Minibinder substitutions against a DinB-like domain-containing protein

The target is a bacterial DinB-like domain-containing protein.

Target sequence: MNPQELEKLKYPIGQHHEHIKFTMEDVASWISDIAQFPAQISSLTENLSAEELNWLHRPDGWTIKQLVHHCADSHMNSFMRFKLALTEDTPSIKPYYEGRWAKLPDANMDEVSDSLMIISGIHRRWAVLLNSLDEKQLHRTFYHPQHRQEMNLGTTTSMYSWHCKHHLAHIQQALTHKGAF

Starting binder sequence: NISLKDAAEIALLELVKFAERRVSEESVAYGLEKIVEFLEEVLENNDDGTVDIEELEDFVDQVFGDY

Structure prediction before any mutation:
């Protein structure tokens, strides 16, 4: 497979570009994406067989089950980062190695129901929190030490709106190709 | 395994993509520093001048990942 074909499989909706500026209308749209994600990922995955859950989303990529477990892990981390940034003055967060987490036994379970419940519970509370934020709170920050960058909560909301859609596209891609790449 | 040249090209492409997503010059400079360190470690520790693809992917995740 040539590099351009592989890149399209890795980023089916393109890469996220940081928003230096955003409106409250932008944020409302991003919150809507985050709030809808649990129903969307459940609809695609809750009735899949173990065979289907093991379909790859691209050559040498993650399986559908790994993508679901990853979304649970990633969004738990993000939710905690929001709470830290809202309660502390630009706290340094603990990064995680998503590729290493994806190799752990719990990220490779053939059942996704527990991770779907985690996603549902996290996103419900996350949406309540996000809808409560005013513009000043959306400019609060946390520090990402691996990137050596301060991240504000408005931009982070944009990133996780994209992240939800990004992995939904990966799951749909795996289903469309039946893991055959 | 892949060649050192191919590994360097992959790592630098990831840095370019990272820079396109970010506005922080410090983040980009740090990413470049980490790429240089990774490649130096490979040269010191690998007699055949090749890079384990899994090690490269883990490095890319360490420096440019976390979603």

All structures and binding changes described here are computed predictions, and none has been checked by measurement.

Design 1. The predicted effect of Lys17His + Val60Leu + Tyr67Leu on binding is favorable. The starting binder cannot be placed reliably on the target, but this variant can. His17, in the binder's first helix, hydrogen-bonds to target Glu7 and rests against Tyr11 and Gln15. The terminal Leu67 fits its hydrophobic side chain against target Met159, Trp162 and His163, while its backbone hydrogen-bonds to Ser74, Tyr96 and Glu98. Binder Leu60 makes no lasting target contact. The substitutions share the credit, and this design becomes the reference, the best so far and the basis for further changes.

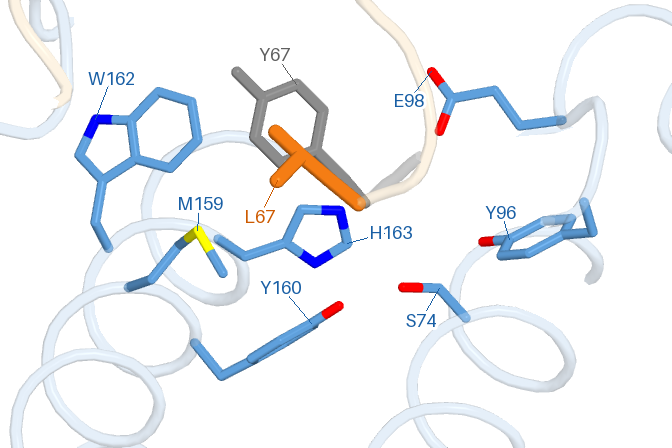
Binder Tyr67Leu, with the old side chain gray, the new one orange, and target residues including Met159, Trp162 and His163 blue. These views use one predicted model apiece and draw its polar contacts as dashes; a bond that most other predictions lack is treated as absent in the text.

Design 2. Compared with the reference, the Arg22Tyr variant is predicted to bind tighter. Arg22, at the end of the first helix, lies against target Glu18 and Ile20. Tyrosine instead meets target His147, Gln149 and Met151 and hydrogen-bonds to His147, while binder Ser27 gains a hydrogen bond to target Gln149. A ring with a polar tip probably suits this partly polar, partly hydrophobic patch. This becomes the reference.

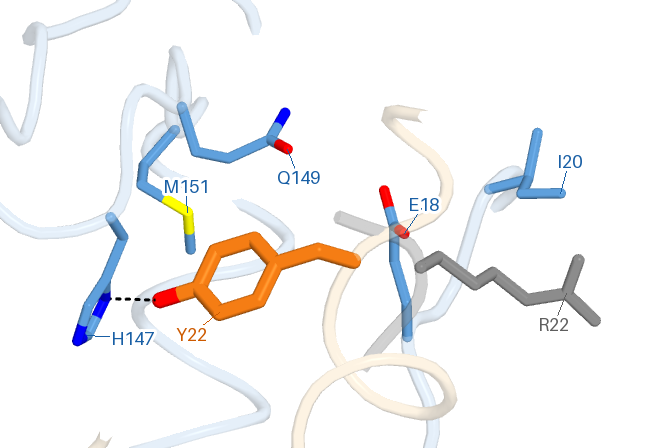
Binder Arg22Tyr with target Glu18, Ile20, His147, Gln149 and Met151.

Design 3. Once Leu13Ala + Arg21Tyr is in the sequence, affinity is expected to be lower. In the first helix, Leu13 covers target Pro3, whereas alanine only grazes Glu7. Position 21 trades target Gln15 for His16, Met151 and Met159, and binder Leu67 loses touch with target His163. The new aromatic contacts may not make up for the lost packing, though either substitution could be responsible. The reference stays.

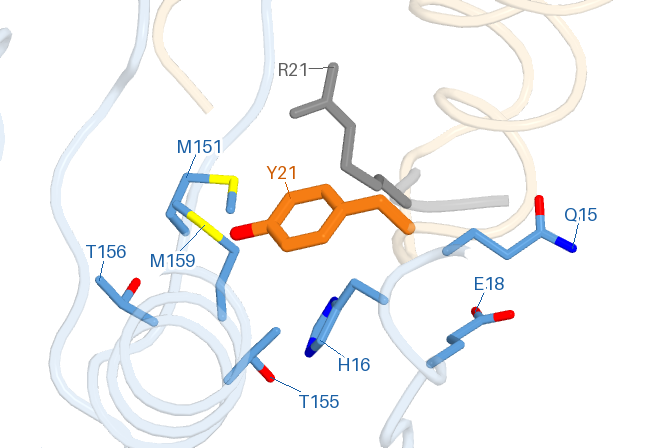
Binder Arg21Tyr with target residues including Gln15, His16, Met151 and Met159.

Design 4. The modelled interaction between the target and the Tyr30Glu variant suffers. Tyr30, in the second helix, leans on target Arg148. Glutamate forms a salt bridge there instead, but binder Ser27 loses its hydrogen bonds to target Gln149 and the Arg148 backbone. The charge pair seems to be worth less than the ring packing and those neighboring bonds. Tyr30 is kept.

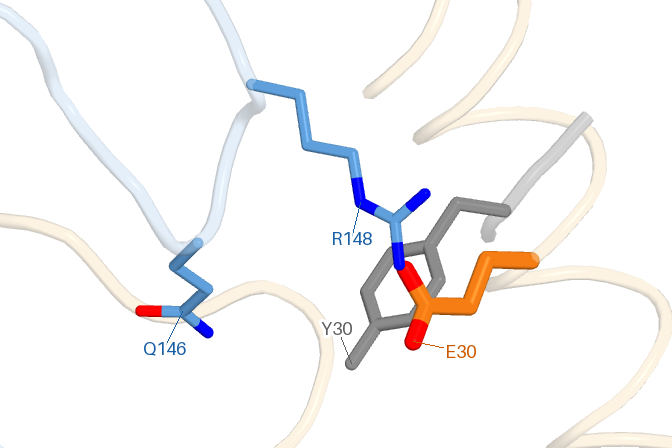
Binder Tyr30Glu with target Gln146 and Arg148.

Design 5. The binder is changed by Glu9Arg + Tyr22Val + Val23Ala, and a large impairment of binding is predicted. In the reference, Glu9 touches target Pro3 and hydrogen-bonds to Gln4, Tyr22 occupies the target's His147 patch, and the Val23 backbone bonds to target Glu18. The variant no longer has a dependable placement. Losing the tyrosine is a plausible cause, but its effect cannot be separated from the others. The reference stays.

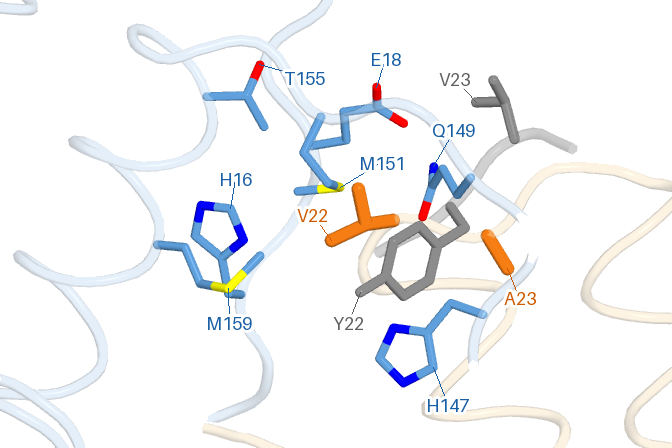
Binder Tyr22Val + Val23Ala with target residues including Glu18, His147, Gln149 and Met151.

Design 6. The computed effect of Glu9Thr + Leu67Phe on binding is about neutral. Thr9 stays against target Pro3 but gives up the hydrogen bond to Gln4. Phe67 preserves the terminal backbone bonds and the contacts with target Met159 and His163, though not Trp162. This site appears to tolerate either hydrophobic side chain. Neither substitution is adopted from this design.

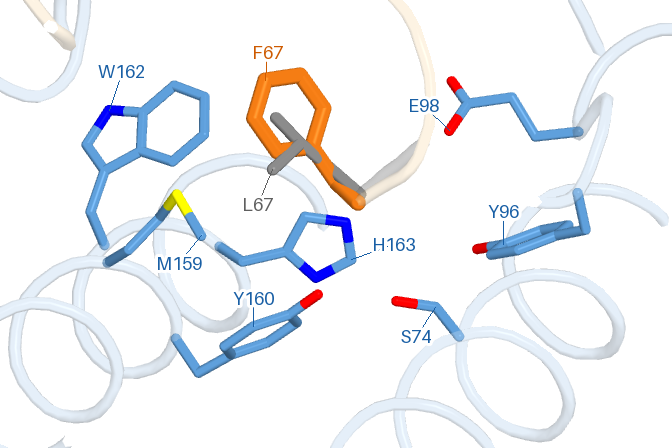
Binder Leu67Phe with target residues including Met159, Trp162 and His163.

Design 7. The Ile2Thr variant and the reference are predicted to bind about the same. Position 2 lies in the binder's opening loop, where neither side chain keeps contact with the target, which probably explains the indifference. Ile2 stays.

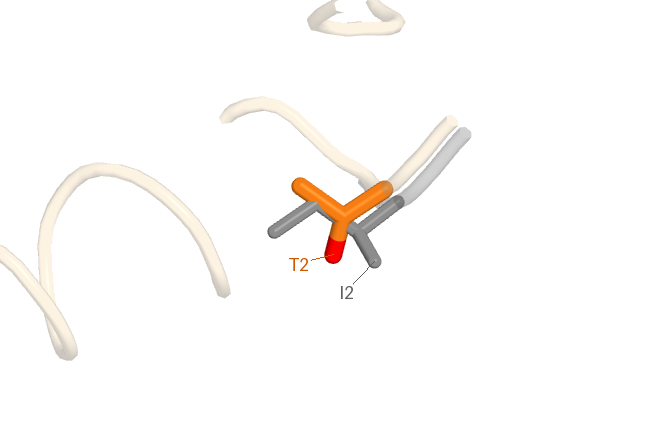
Binder Ile2Thr, with no target residue near enough to draw.

Design 8. With Glu9Thr + Gln62Asp in the sequence, predicted affinity is higher. Thr9 again keeps only target Pro3. In the third helix, Asp62 retains glutamine's contact with target Tyr97 and backbone bond to Gln146, and adds a salt bridge to Arg100, displacing binder Asp58 from that pairing. Binder Asp61 lets go of target Tyr97 and Glu98, while binder Tyr30 spreads onto target Gln146 and His147 and binder Glu33 pairs with target Arg148. The new charge at 62 is a plausible contributor, although Gln62Asp is not tested alone. Both substitutions enter the reference.

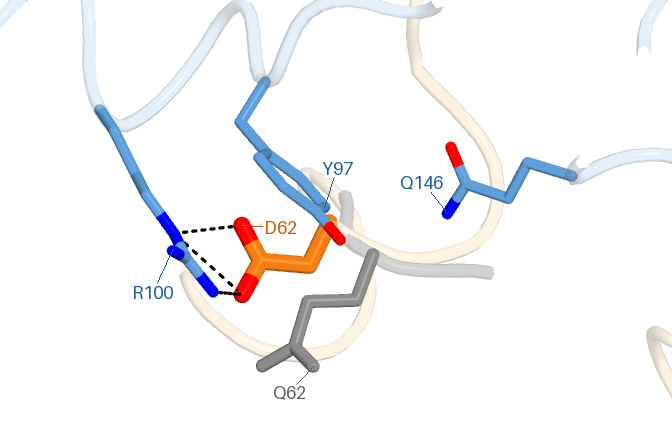
Binder Gln62Asp with target Tyr97, Arg100 and Gln146.

Design 9. The predicted interaction between the target and the Tyr30Phe + Asp62Asn variant weakens. Lacking a hydroxyl, Phe30 loses the hydrogen bond to target Gln146 and touches only Arg148. Neutral Asn62 hydrogen-bonds to target Tyr97 but cannot form the salt bridge with Arg100, which returns to binder Asp58. Binder Glu33 also parts from target Arg148. The missing hydroxyl, the missing charge or both may matter. The reference stays.

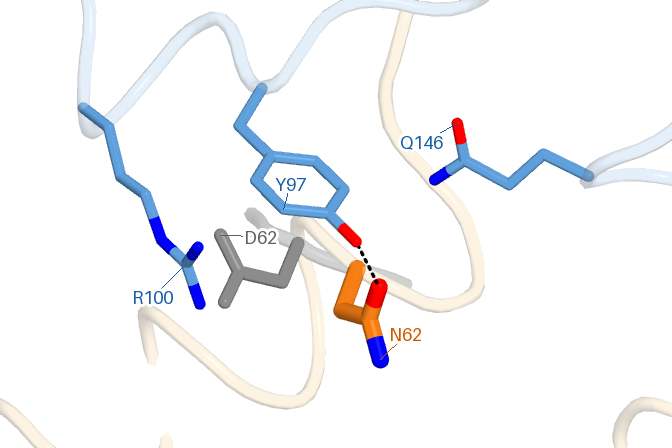
Binder Asp62Asn with target Tyr97, Arg100 and Gln146.

Design 10. The binder is changed by Val23Arg + Ile53Arg, and what follows is a predicted enhancement of binding. Arg23, in the loop after the first helix, lies against target Glu18 as valine does. Arg53, in the third helix, keeps isoleucine's contact with target Asp60 and adds a salt bridge to it. Binder His17 and Glu20 gain contacts with target Gln15, and binder Tyr22 recovers a hydrogen bond to target His147. Both arginines sit beside acidic target residues, so charge matching may explain their joint benefit. This becomes the reference.

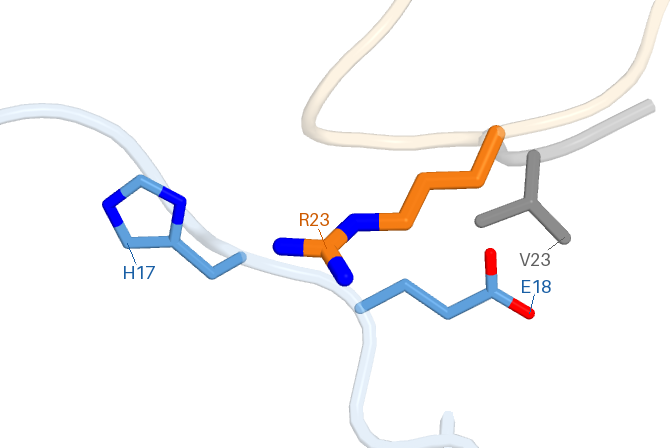
Binder Val23Arg with target His17 and Glu18.

Design 11. The predicted effect of Ser27Ala + Ile35Thr on binding is strongly detrimental. Ser27, in the second helix, hydrogen-bonds to target Gln149 and the His147 backbone, whereas alanine has no hydroxyl and merely brushes that area. Several first-helix contacts also disappear. Position 35 has no persistent target contact in either form, but a polar threonine could disturb the binder's own packing, so the blame may be shared. Neither substitution is kept.

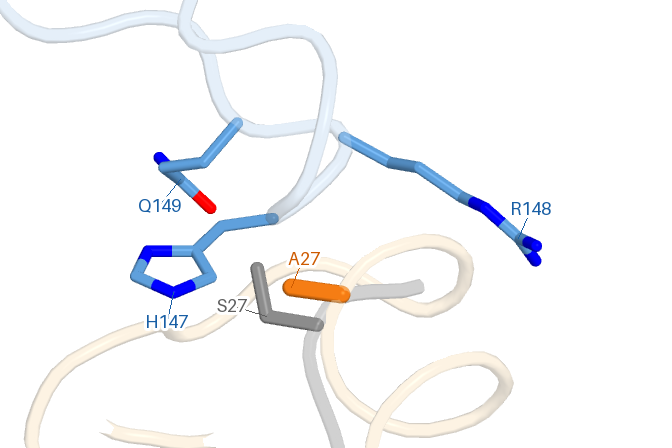
Binder Ser27Ala with target His147, Arg148 and Gln149.

Design 12. Against the reference, the Asp62Glu variant is expected to bind more weakly. Glutamate makes the same kinds of contact with target Tyr97, Arg100 and Gln146, so the local contacts do not explain the result. Farther away, binder His17 loses its hydrogen bond to target Gln15 and binder Glu20 its packing there, perhaps because the longer side chain shifts the binder. Asp62 stays.

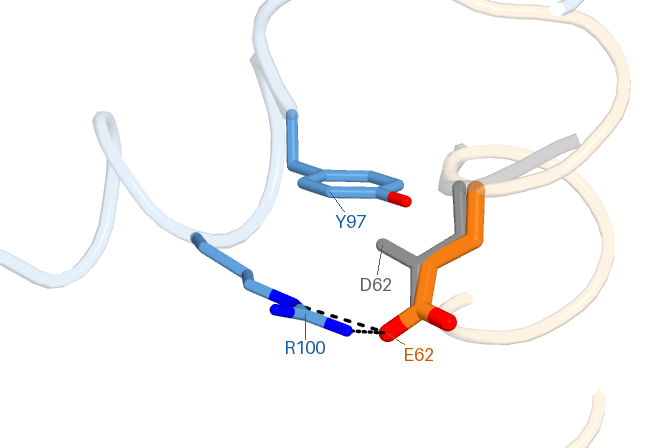
Binder Asp62Glu with target Tyr97 and Arg100.

Design 13. Once Phe18Ser is in the sequence, computed affinity is lower. The Phe18 ring, in the first helix, rests against target His147, while the small serine makes no sustained target contact. Binder Ser24 and Ser27 also lose their hydrogen bonds to target Gln149, and Ser27 its bond to the target His147 backbone, though some new contacts form nearby. The ring probably helps hold this region in register. Phe18 is retained.

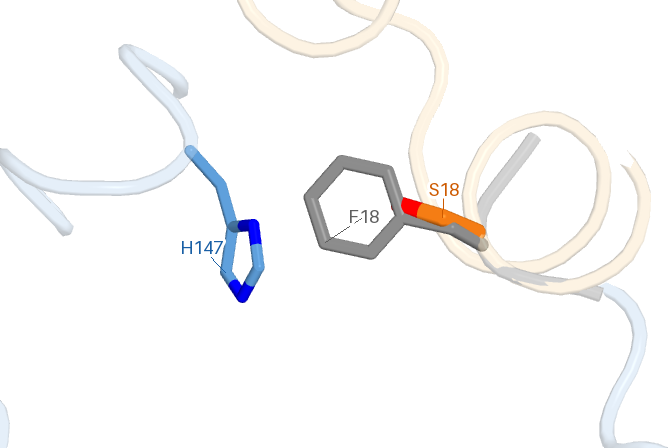
Binder Phe18Ser with target His147.

Design 14. The modelled interaction of the Tyr22His + Arg53Tyr + Glu57Asn variant with the target suffers. His22 loses tyrosine's hold on target His147 and only skims Glu18, Gln149 and Met151. Tyr53 touches target Leu6 and Asp60 but forms no salt bridge. In the same helix, Asn57 removes an unfavorable charge near target Asp60, yet also forfeits the salt bridge to Arg58. Any of these losses could contribute. The reference stays.

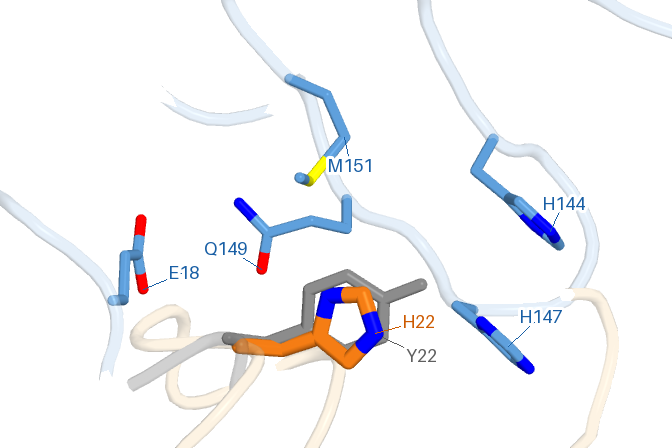
Binder Tyr22His with target Glu18, His144, His147, Gln149 and Met151.

Design 15. The binder is changed by Asp62Asn + Gly65Leu + Asp66Leu, and the predicted result is a severe impairment of binding. Asn62 reduces the salt bridge with target Arg100 to a hydrogen bond. In the terminal loop, position 65 hardly reaches the target as either residue. Asp66, however, pairs with target Arg81 and hydrogen-bonds to Tyr96, Glu98 and His144, and leucine keeps none of these bonds. Removing acids from this basic, polar site is the likely cause, though losing glycine's flexibility may add to it. None of the substitutions is kept.

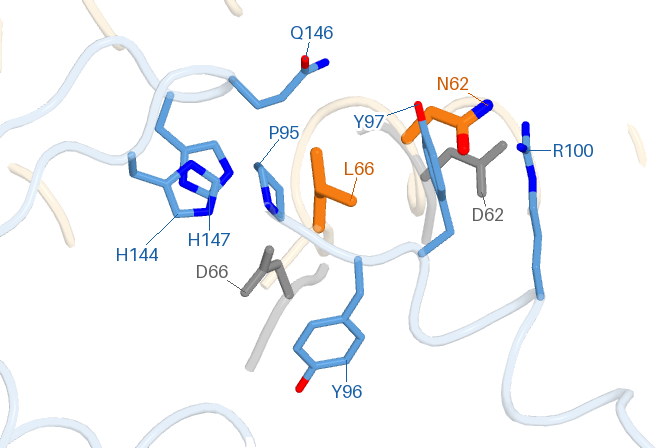
Binder Asp66Leu + Asp62Asn with target residues including Tyr96, Tyr97, Arg100 and His144.

The best overall is design 10, which has a confidently modelled interface and is predicted to bind far better than the starting binder. It carries Glu9Thr + Lys17His + Arg22Tyr + Val23Arg + Ile53Arg + Val60Leu + Gln62Asp + Tyr67Leu.

Final binder sequence: NISLKDAATIALLELVHFAERYRSEESVAYGLEKIVEFLEEVLENNDDGTVDREELEDFLDDVFGDL

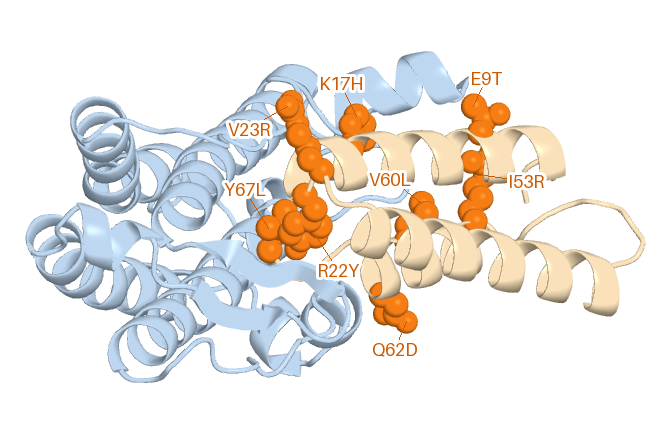
The whole final complex, with the target pale blue, the binder pale orange, and side chains that differ from the start as orange spheres.

The predictions favor a binder that surrounds the target's Gln146 to Gln149 stretch with aromatic rings and hydroxyl groups. Single substitutions support binder Phe18, Tyr22 and Tyr30 there, and also show a preference for aspartate over glutamate at 62, opposite target Arg100.

Combined substitutions give less direct support to a small hydrogen-bonding serine at binder position 27, an acid at 66 facing target Arg81, and arginines at 23 and 53 beside target Glu18 and Asp60. They also fit histidine at binder 17 near target Glu7, leucine at 13 over target Pro3, and leucine or phenylalanine at 67 against target Met159 and His163.

The predictions disfavor shrinking the interface aromatics, stripping their neighboring hydroxyl bonds, or neutralizing the acids at binder 62 and 66. A new salt bridge is not automatically a gain: it is favored where existing packing survives, and disfavored at binder 30, where it replaces a ring and costs nearby hydrogen bonds.